The target is a MaoC family dehydratase from Chloroflexota.

Target sequence: MKPIYFEDIELHEKKTAGEYPVSKEEVIAFARKWDPQLFHVDEEAAKASPYGGLIASAAHTVAISFWLLNRAGKGIQALGGAGWEKMKLIHPVRPGDRLSLVMECIEKRESRSKPDRGIVRHAVTVRNQEGLPVTTFETITLVKRRPSPSEDPPSAHT

Starting minibinder sequence: DDDEEEIEEIRKNFFKEFKSFLEKTFGYSEEQREFLKEFFKFLKDKKLSEQEAFMLFLSSFEKFQS

A model of the two together, with the target as the first chain:
């Protein structure tokens, strides 16, 4: 995989990942373990709920979003993530959905105090197969700048 | 310096938003809300990415639920 340094990330550049197929079995299994509300685990109870059928836990949607984000950002030389902001869960995720992600660089700047890195903000949108957004958020990442070539001493002397 | 203050503000905002998300998603009972309080006391001293913090929560919450 070709490394992607701070200098390689262009403002407004978009990267994508997907599709992630969401199965009924994984919706139920995740929710049984982490978020066992009836409309996440019991299909008949979910049909009777305002949701009209099973929906994935909000935490499951976030987990899938990070899985997709890591694929879209594969190769980025991150020194670390500083956080997320403006997380919104918009449309529910349902069994049978296929999720895709777009990440867009909306802000980048060099670090003023640490010359080995820049600060990059991405707007992230996850959509289902109908183009409806299921979650949006922004991530802030510290991204390594391109390293200087290493200096090697000559192995032979003249 | 300005970079250190900016990063600290970003992390402070993340902590606030993450707490709000977890309370909305998992804070249905008084017992769960007490767990969340203790988790955030523990988390505030850690230098974890947002993904690491999220995964740490899931593993901690699974243990609490069992």
């Amino acid at each position: 995989m070709k490394p992607i340094y701070f200098e390689d990330i262009e403002l407004h550049e978009k990267k994508t990942a997907g599709e992630y197929p969401v199965s009924k079995e994984e919706v139920i299994a995740f929710a049984r373990k982490w978020d066992p509300q009836l409309f996440h685990v019991d299909e008949e109870a979910a049909k009777a709920s305002p949701y009209g059928g099973l929906i994935a836990s909000a935490a499951h949607t976030v987990a899938i979003s990070f899985w997709l984000l890591n694929r879209a950002g594969k190769g980025i030389q991150a020194l670390g993530g500083a956080g997320w902001e403006k997380m919104k869960l918009i449309h529910p995720v349902r069994p049978g959905d296929r999720l895709s992600l777009v990440m867009e660089c909306i802000e980048k700047r060099e670090s003023r105090s640490k010359p080995d890195r820049g600060i990059v903000r991405h707007a992230v949108t996850v959509r289902n197969q109908e183009g409806l957004p299921v979650t949006t958020f922004e991530t802030i990442t510290l991204v390594k700048r391109r390293p200087s070539p290493s200096e090697d001493p000559p192995s032979a002397h003249t | 310096d300005d970079d250190e203050e900016e990063i600290e503000e970003i992390r402070k905002n993340f902590f606030k938003e993450f707490k709000s998300f977890l309370e909305k998603t998992f804070g249905y009972s008084e017992e769960q809300r007490e767990f969340l309080k203790e988790f955030f006391k523990f988390l505030k001293d850690k230098k974890l990415s947002e993904q690491e913090a999220f995964m740490l929560f899931l593993s901690s919450f699974e243990k609490f639920q069992s």

All structures and binding outcomes here come from computation rather than experiment.

## Variant 1

Q: What is the predicted consequence of the binder substitutions E6D+I10A+F21A for target engagement?

A: Probably much weaker engagement, so the starting design remains the baseline. There, binder E6 forms a salt bridge with target R109, I10 rests against target A82 and I140, and F21 nestles among target A58, V62 and L89. The variant cannot be placed reliably on the target. The alanines plausibly strip too much hydrophobic bulk from helix 1, though the shorter aspartate may also contribute.

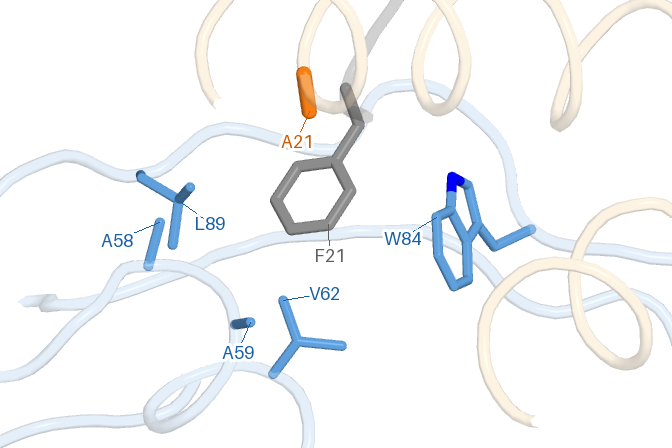
F21A, laid onto the baseline pose, with the old side chain gray, the new one orange and target residues including A58, V62 and L89 blue. Throughout, dashed lines are the polar contacts of just the one model drawn; the description keeps to bonds found in a majority of the models.

## Variant 2

Q: Suppose N13H+E50Y+S59W were introduced into the binder. What would happen to its binding?

A: It is predicted to weaken, and the baseline stays. Binder H13 adds a hydrogen bond to target E85, while W59, like the serine, only grazes target W34. In helix 3, Y50 spreads onto target L69, G81 and T139 and forms a backbone hydrogen bond with G81, but loses the glutamate's bond to the target G83 backbone. Binder R11 and E17 also lose bonds to the target backbone, so the added packing may not repay the disturbed polar contacts.

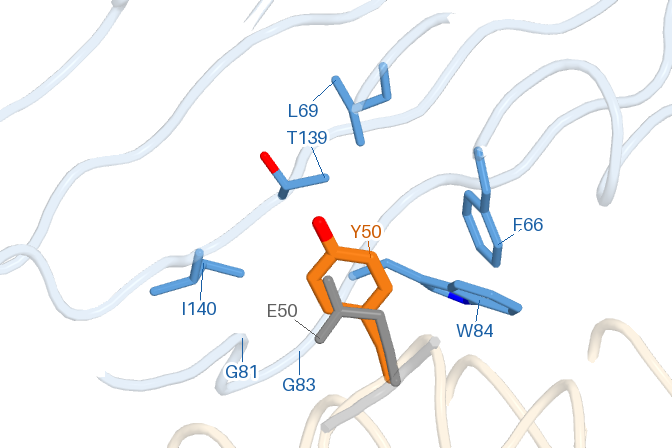
E50Y beside target F66, L69, G81, G83, W84 and T139.

## Variant 3

Q: Is binding impaired by R11I+S49T+L58W?

A: Yes, it is predicted to be severely impaired, and nothing is kept. In the baseline, binder R11 hydrogen-bonds to the backbone of target G81 and A82, S49 lies against target G81, and L58 meets target W34. No dependable bound arrangement emerges for the variant. An isoleucine side chain cannot make those bonds and tryptophan may crowd the interface, but the effects cannot be separated.

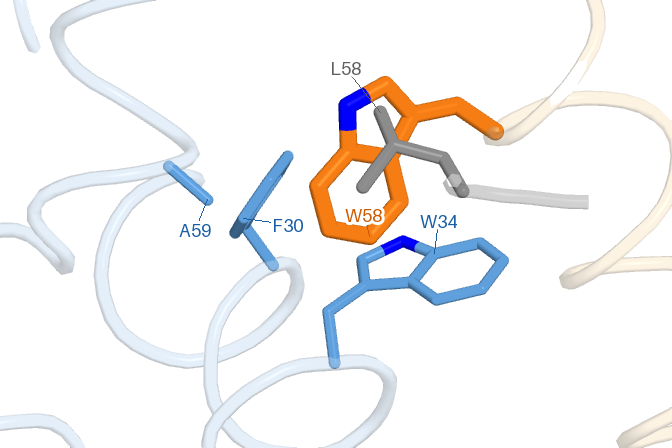
L58W near target F30, W34 and A59.

## Variant 4

Q: Is E4F+I10L+S59V worth synthesizing if my goal is tighter predicted binding?

A: No, it is predicted to bind far worse, so the baseline holds. Binder E4 gives up its salt bridge with target K114, and F4 finds no lasting partner. Binder L10 still meets target A82 and I140, and position 59 stays marginal. Elsewhere, binder R11, E17 and S49 lose contacts with target A82, M87 and G81, respectively. This suggests a shift in how the binder sits, though its cause is unclear.

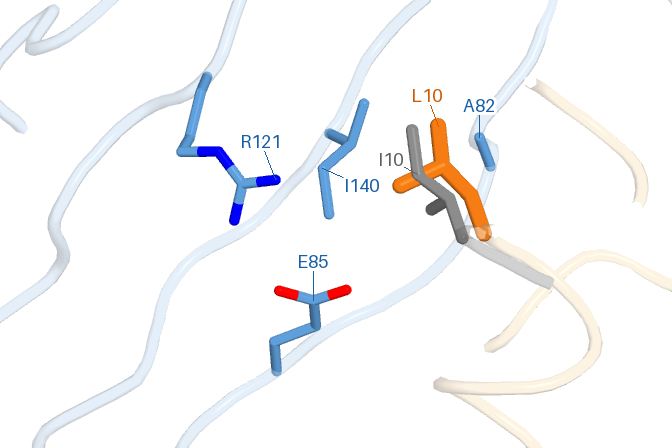
I10L with target A82, E85, R121 and I140.

## Variant 5

Q: Is complex formation with the target favored or disfavored by Q32S+Q65L?

A: Favored, according to the prediction, and both substitutions enter the baseline. At the end of binder helix 3, Q65 only brushes target P36, whereas L65 settles against target W34. Binder F26 also gains contact with that tryptophan, and L58 reaches target F30. Leucine suits an aromatic surface, so Q65L is the likelier contributor, although it is not tested alone. Binder position 32 makes no consistent contact in either form.

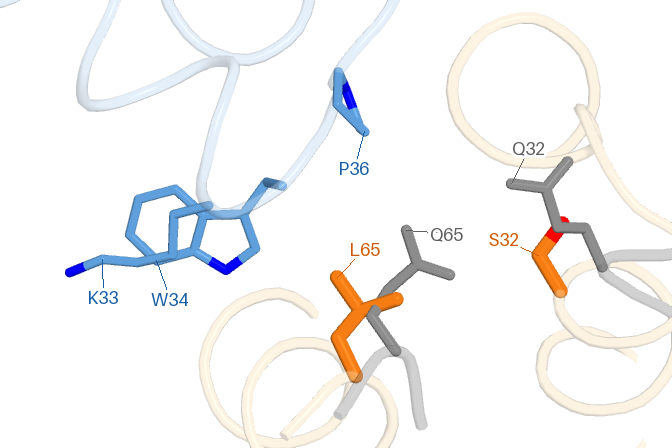
Q65L+Q32S, shown with target K33, W34 and P36.

## Variant 6

Q: What consequence would you predict from D3Y+I7T+E50D for target engagement?

A: Far weaker engagement is expected, leaving the baseline unchanged. Binder D3 makes salt bridges with target R109 and R112 and hydrogen bonds with target S111 and S113, while I7 skims target L142. Binder E50 hydrogen-bonds to target T139 and the G83 backbone. The variant has no trustworthy modelled position. A bulky tyrosine may fit the polar site poorly, and aspartate may be too short to replace glutamate.

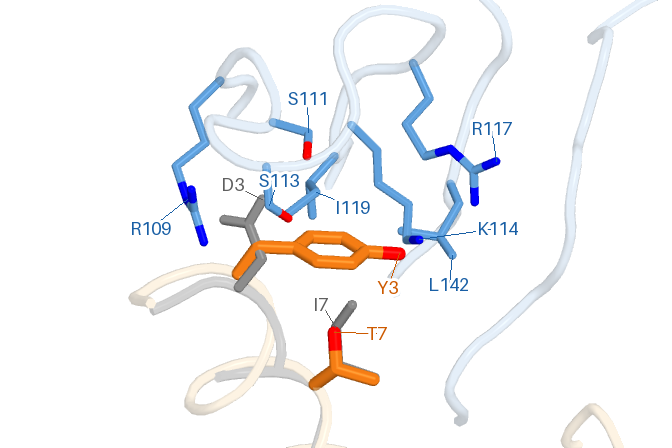
D3Y+I7T near target R109, S111, S113, I119 and L142.

## Variant 7

Q: Suppose the binder carried F40L+S59E+F61Y. How would its binding change?

A: It is predicted to improve, and all three substitutions are carried forward. Binder Y61 leans on target W34 just as F61 does, while positions 40 and 59 have no persistent target contact before or after. Binder Y28 gains a hydrogen bond to target D35, but R11 loses its bond to target A82 and F26 its contact with target W34. These mixed changes do not clearly explain the gain.

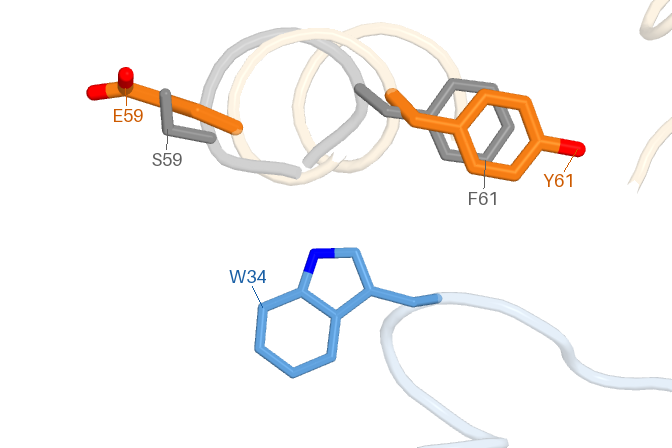
F61Y+S59E, shown with target W34.

## Variant 8

Q: Does T25V+Y28N+L65Q impair binding?

A: Yes, predicted binding falls sharply, and the baseline is retained. In the binder's loop, Y28 hydrogen-bonds to target D35 and lies against target Q37, but the shorter N28 scarcely reaches Q37. Returning binder L65 to glutamine loosens its contact with target W34, while position 25 touches the target only lightly either way. Losing both the tyrosine and leucine contacts plausibly leaves this target loop poorly held.

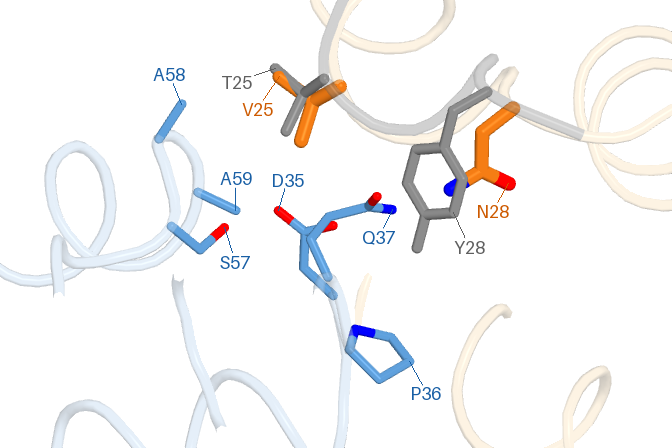
T25V+Y28N beside target D35, Q37, S57, A58 and A59.

## Variant 9

Q: For tighter predicted binding, is I10F+F14Y worth making?

A: No, it is expected to bind much worse and is set aside. In baseline helix 1, I10 fits against target A82 and I140, and F14 covers target G83 and W84. The variant yields no convincing complex. Both side chains grow, and tyrosine adds a hydroxyl that needs a partner if buried, so the pair may not fit this closely packed strand surface.

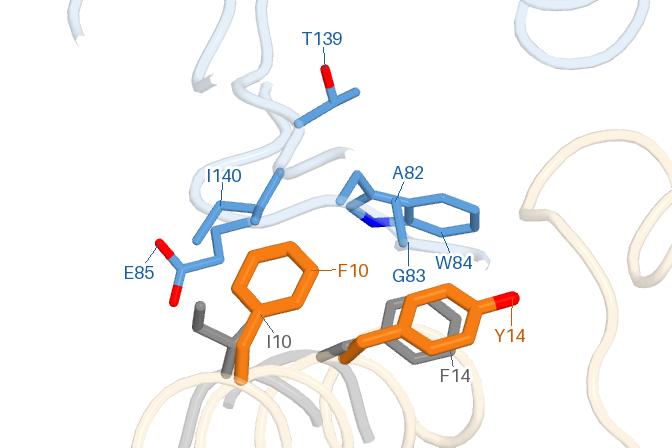
I10F+F14Y with target A82, G83, W84 and I140.

## Variant 10

Q: Does Y28K+Q51K favor or disfavor complex formation?

A: It is predicted to disfavor it strongly, so the baseline stands. Binder K28 loses the tyrosine's contacts with target D35 and Q37, and forms no stable salt bridge despite the nearby aspartate. Binder K51 preserves the glutamine's packing against target F66 and hydrogen bond to target N70. The missing tyrosine therefore looks like the larger problem, though neither substitution is isolated.

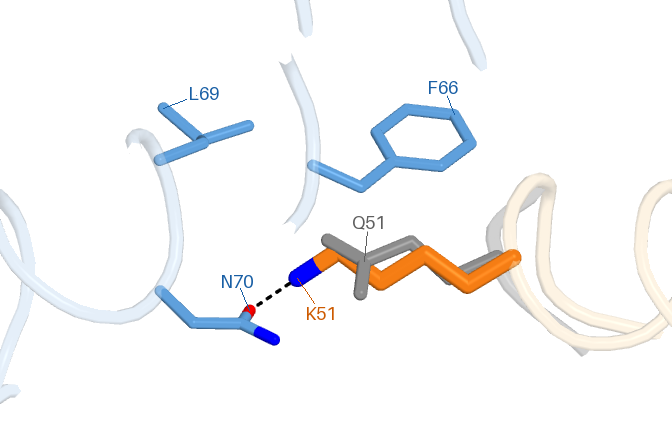
Q51K beside target F66, L69 and N70.

## Variant 11

Q: How is E9K+M55F+L56S predicted to affect target engagement?

A: Engagement is expected to be stronger, and this variant becomes the baseline. Binder M55 has no regular target partner, but F55 reaches from helix 3 to target A63 and F66, extending the hydrophobic patch made by binder F54. Positions 9 and 56 stay out of sustained contact. The new ring is the most plausible source of the gain, which comes despite a lost salt bridge between binder E62 and target K33, but the accompanying substitutions could help indirectly.

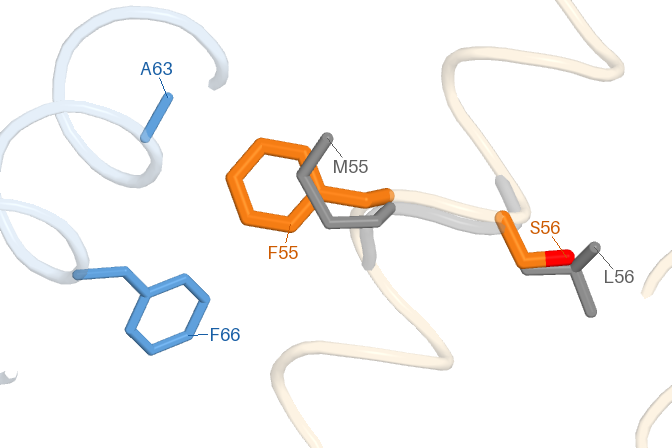
M55F+L56S, shown with target A63 and F66.

## Variant 12

Q: If E6N+I7M+F26Y were introduced, what would happen to binding?

A: It is predicted to weaken greatly, and none of these is adopted. In the baseline, binder E6 pairs with target R109, I7 contacts target I119, and F26 sits against target D35 and A59. The variant's placement is too uncertain to read contacts from. Asparagine removes the charge needed for the salt bridge, and the other substitutions may upset packing near either end of helix 1.

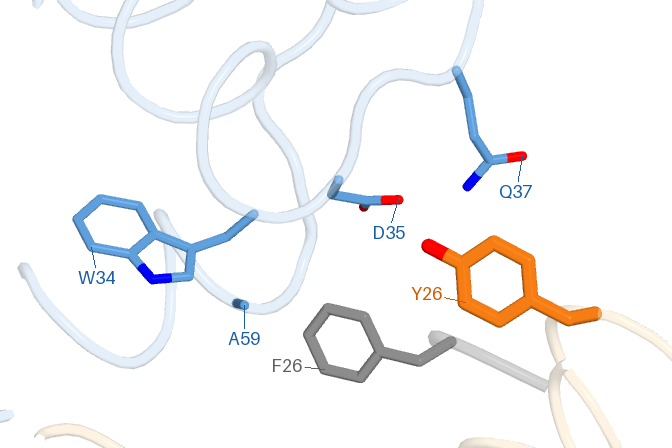
F26Y, laid onto the baseline pose, near target W34, D35, Q37 and A59.

## Variant 13

Q: Is binding impaired by D3N+E62R?

A: Yes, the computed impairment is large, and the baseline is kept. Binder N3 still touches target S111 but lacks the aspartate's salt bridge to target R109 and its hydrogen bonds to the adjoining loop. Binder R62 keeps contact with target W34 while placing positive charge beside target K33. Binder E50 also loses its hydrogen bonds to target G83 and T139. Charge repulsion and these wider losses may both matter.

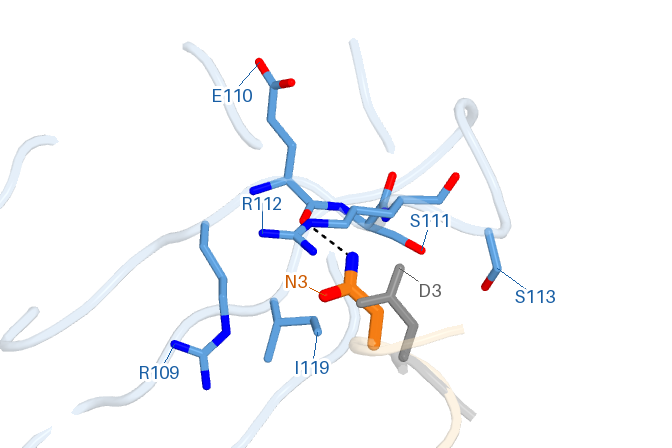
D3N with target R109, S111, R112 and S113.

## Variant 14

Q: Judging by predicted binding, would F18Y+Y28H+E50D be worth synthesizing?

A: No, it is predicted to bind worse than the baseline, which stays. Binder Y18 maintains contact with target W84, and H28 hydrogen-bonds to target Q37 instead of D35. Binder D50 remains against target G83 and W84 but loses the hydrogen bonds to target G83 and T139 and the contact with target F66. Since the charge is conserved, reach may be what matters at position 50, although the other substitutions could share the cost.

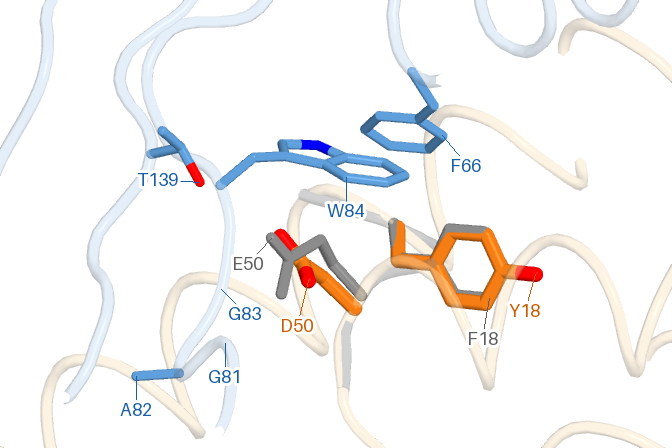
E50D+F18Y near target F66, G83, W84 and T139.

## Variant 15

Q: Is complex formation favored or disfavored by D2E+D3T?

A: Neither; predicted formation is about the same, so the baseline is not replaced. Binder E2 preserves the salt bridge with target R112. Binder T3 gives up the aspartate's hydrogen bonds and its salt bridge to target R109, resting against target S111 and I119, while binder D1 gains contact with target S113. The new packing may compensate, or the polar contacts at position 3 may matter less than they appear to.

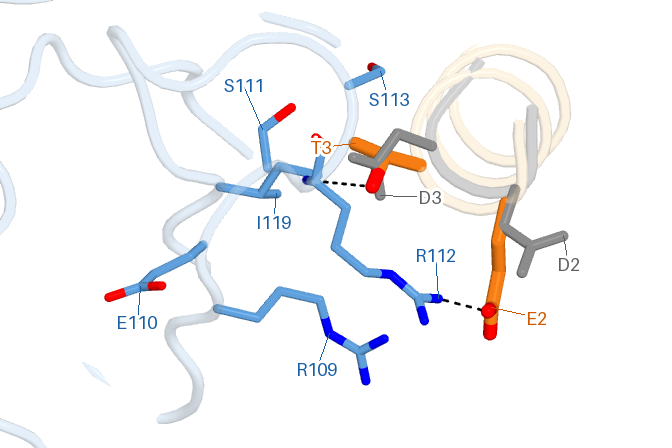
D3T+D2E beside target R109, S111, R112, S113 and I119.

## Variant 16

Q: What is the expected effect of F26L+Y28R+Y61F on target engagement?

A: Predicted engagement is much weaker, so the baseline continues. Binder F26 and Y28 together cover target D35, Q37 and A59, and binder Y61 lies against target W34. No credible binding mode is found for the variant. Phenylalanine at position 61 is compatible with earlier modelled complexes, which points suspicion toward the loss of the rings at 26 and 28.

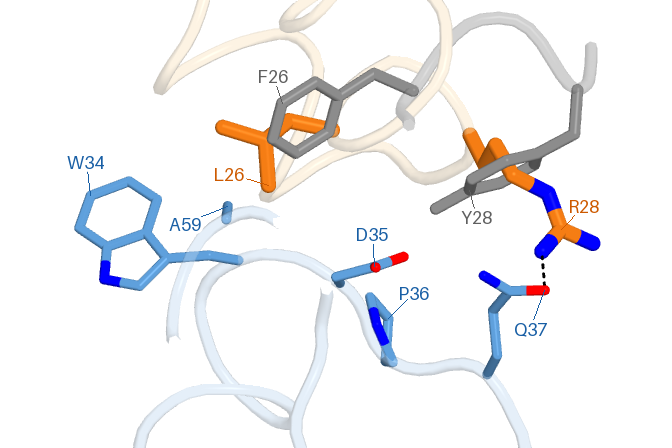
F26L+Y28R with target W34, D35, P36, Q37 and A59.

## Variant 17

Q: Suppose F14Y+T25K+Q51V were made in the binder. What would happen to its binding?

A: It is expected to weaken drastically, and the variant is dropped. In the baseline, binder F14 lies over target G83 and W84, T25 sits at the edge of contact, and Q51 hydrogen-bonds to target N70. The variant's bound position cannot be predicted with confidence. Valine cannot supply that bond, and lysine may be too long at position 25. F14Y also appears in variant 9, making it suspect, but it is never tested alone.

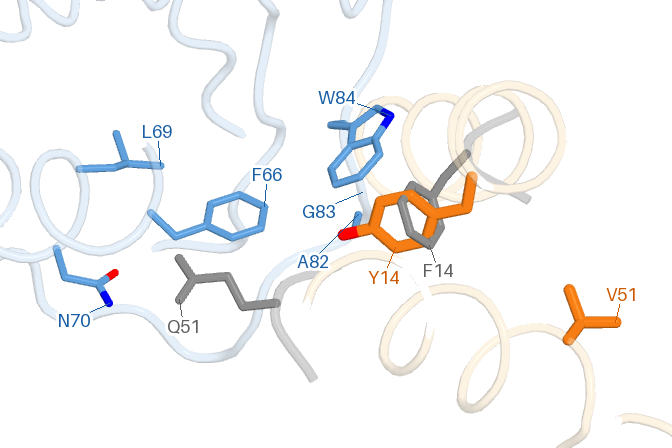
F14Y+Q51V, laid onto the baseline pose, near target F66, N70, G83 and W84.

## The final design

The best design overall is variant 11, which carries Q32S+Q65L, F40L+S59E+F61Y and E9K+M55F+L56S. It is predicted to bind far better than the starting design, and its interface is modelled with confidence.

Final sequence: DDDEEEIEKIRKNFFKEFKSFLEKTFGYSEESREFLKEFLKFLKDKKLSEQEAFFSFLESYEKFLS

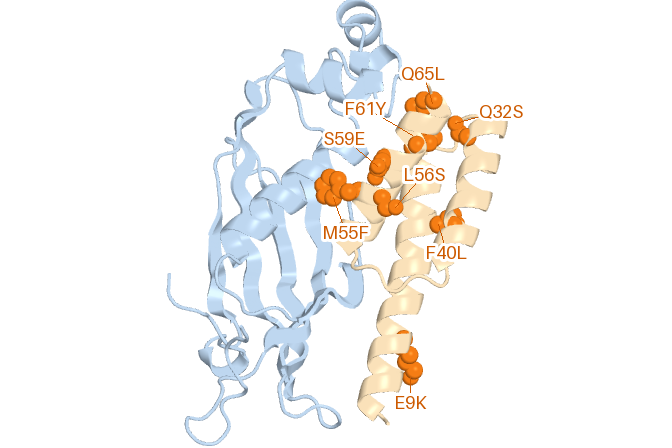
The whole final complex, with the target pale blue, the binder pale orange and side chains that differ from the start as orange spheres.

## What this target wants from a binder

The predictions favor keeping the hydrophobic core of the interface and extending its edges, though every variant combines substitutions, so preferences at single positions are inferences. On binder helix 1, I10, F14, F18 and F21 supply nonpolar side chains for the surface around target A82, W84 and V62. On helix 3, aromatic F54 and F55 cover target A63 and F66, while L58, Y61 and L65 gather around target W34.

Among polar contacts, the predictions favor a full-length glutamate at binder position 50 for target G83 and T139, and a hydrogen-bonding side chain such as glutamine at 51 for target N70. Binder Y28, alongside F26, suits target D35 and Q37. Acidic residues at binder positions 2 and 6 complement target R112 and R109, while position 3 tolerates threonine when paired with D2E.

The predictions argue against combinations that shrink or enlarge the core side chains of helix 1, add hydroxyls to its phenylalanines, replace binder Y28 or E50, or put positive charge beside target K33.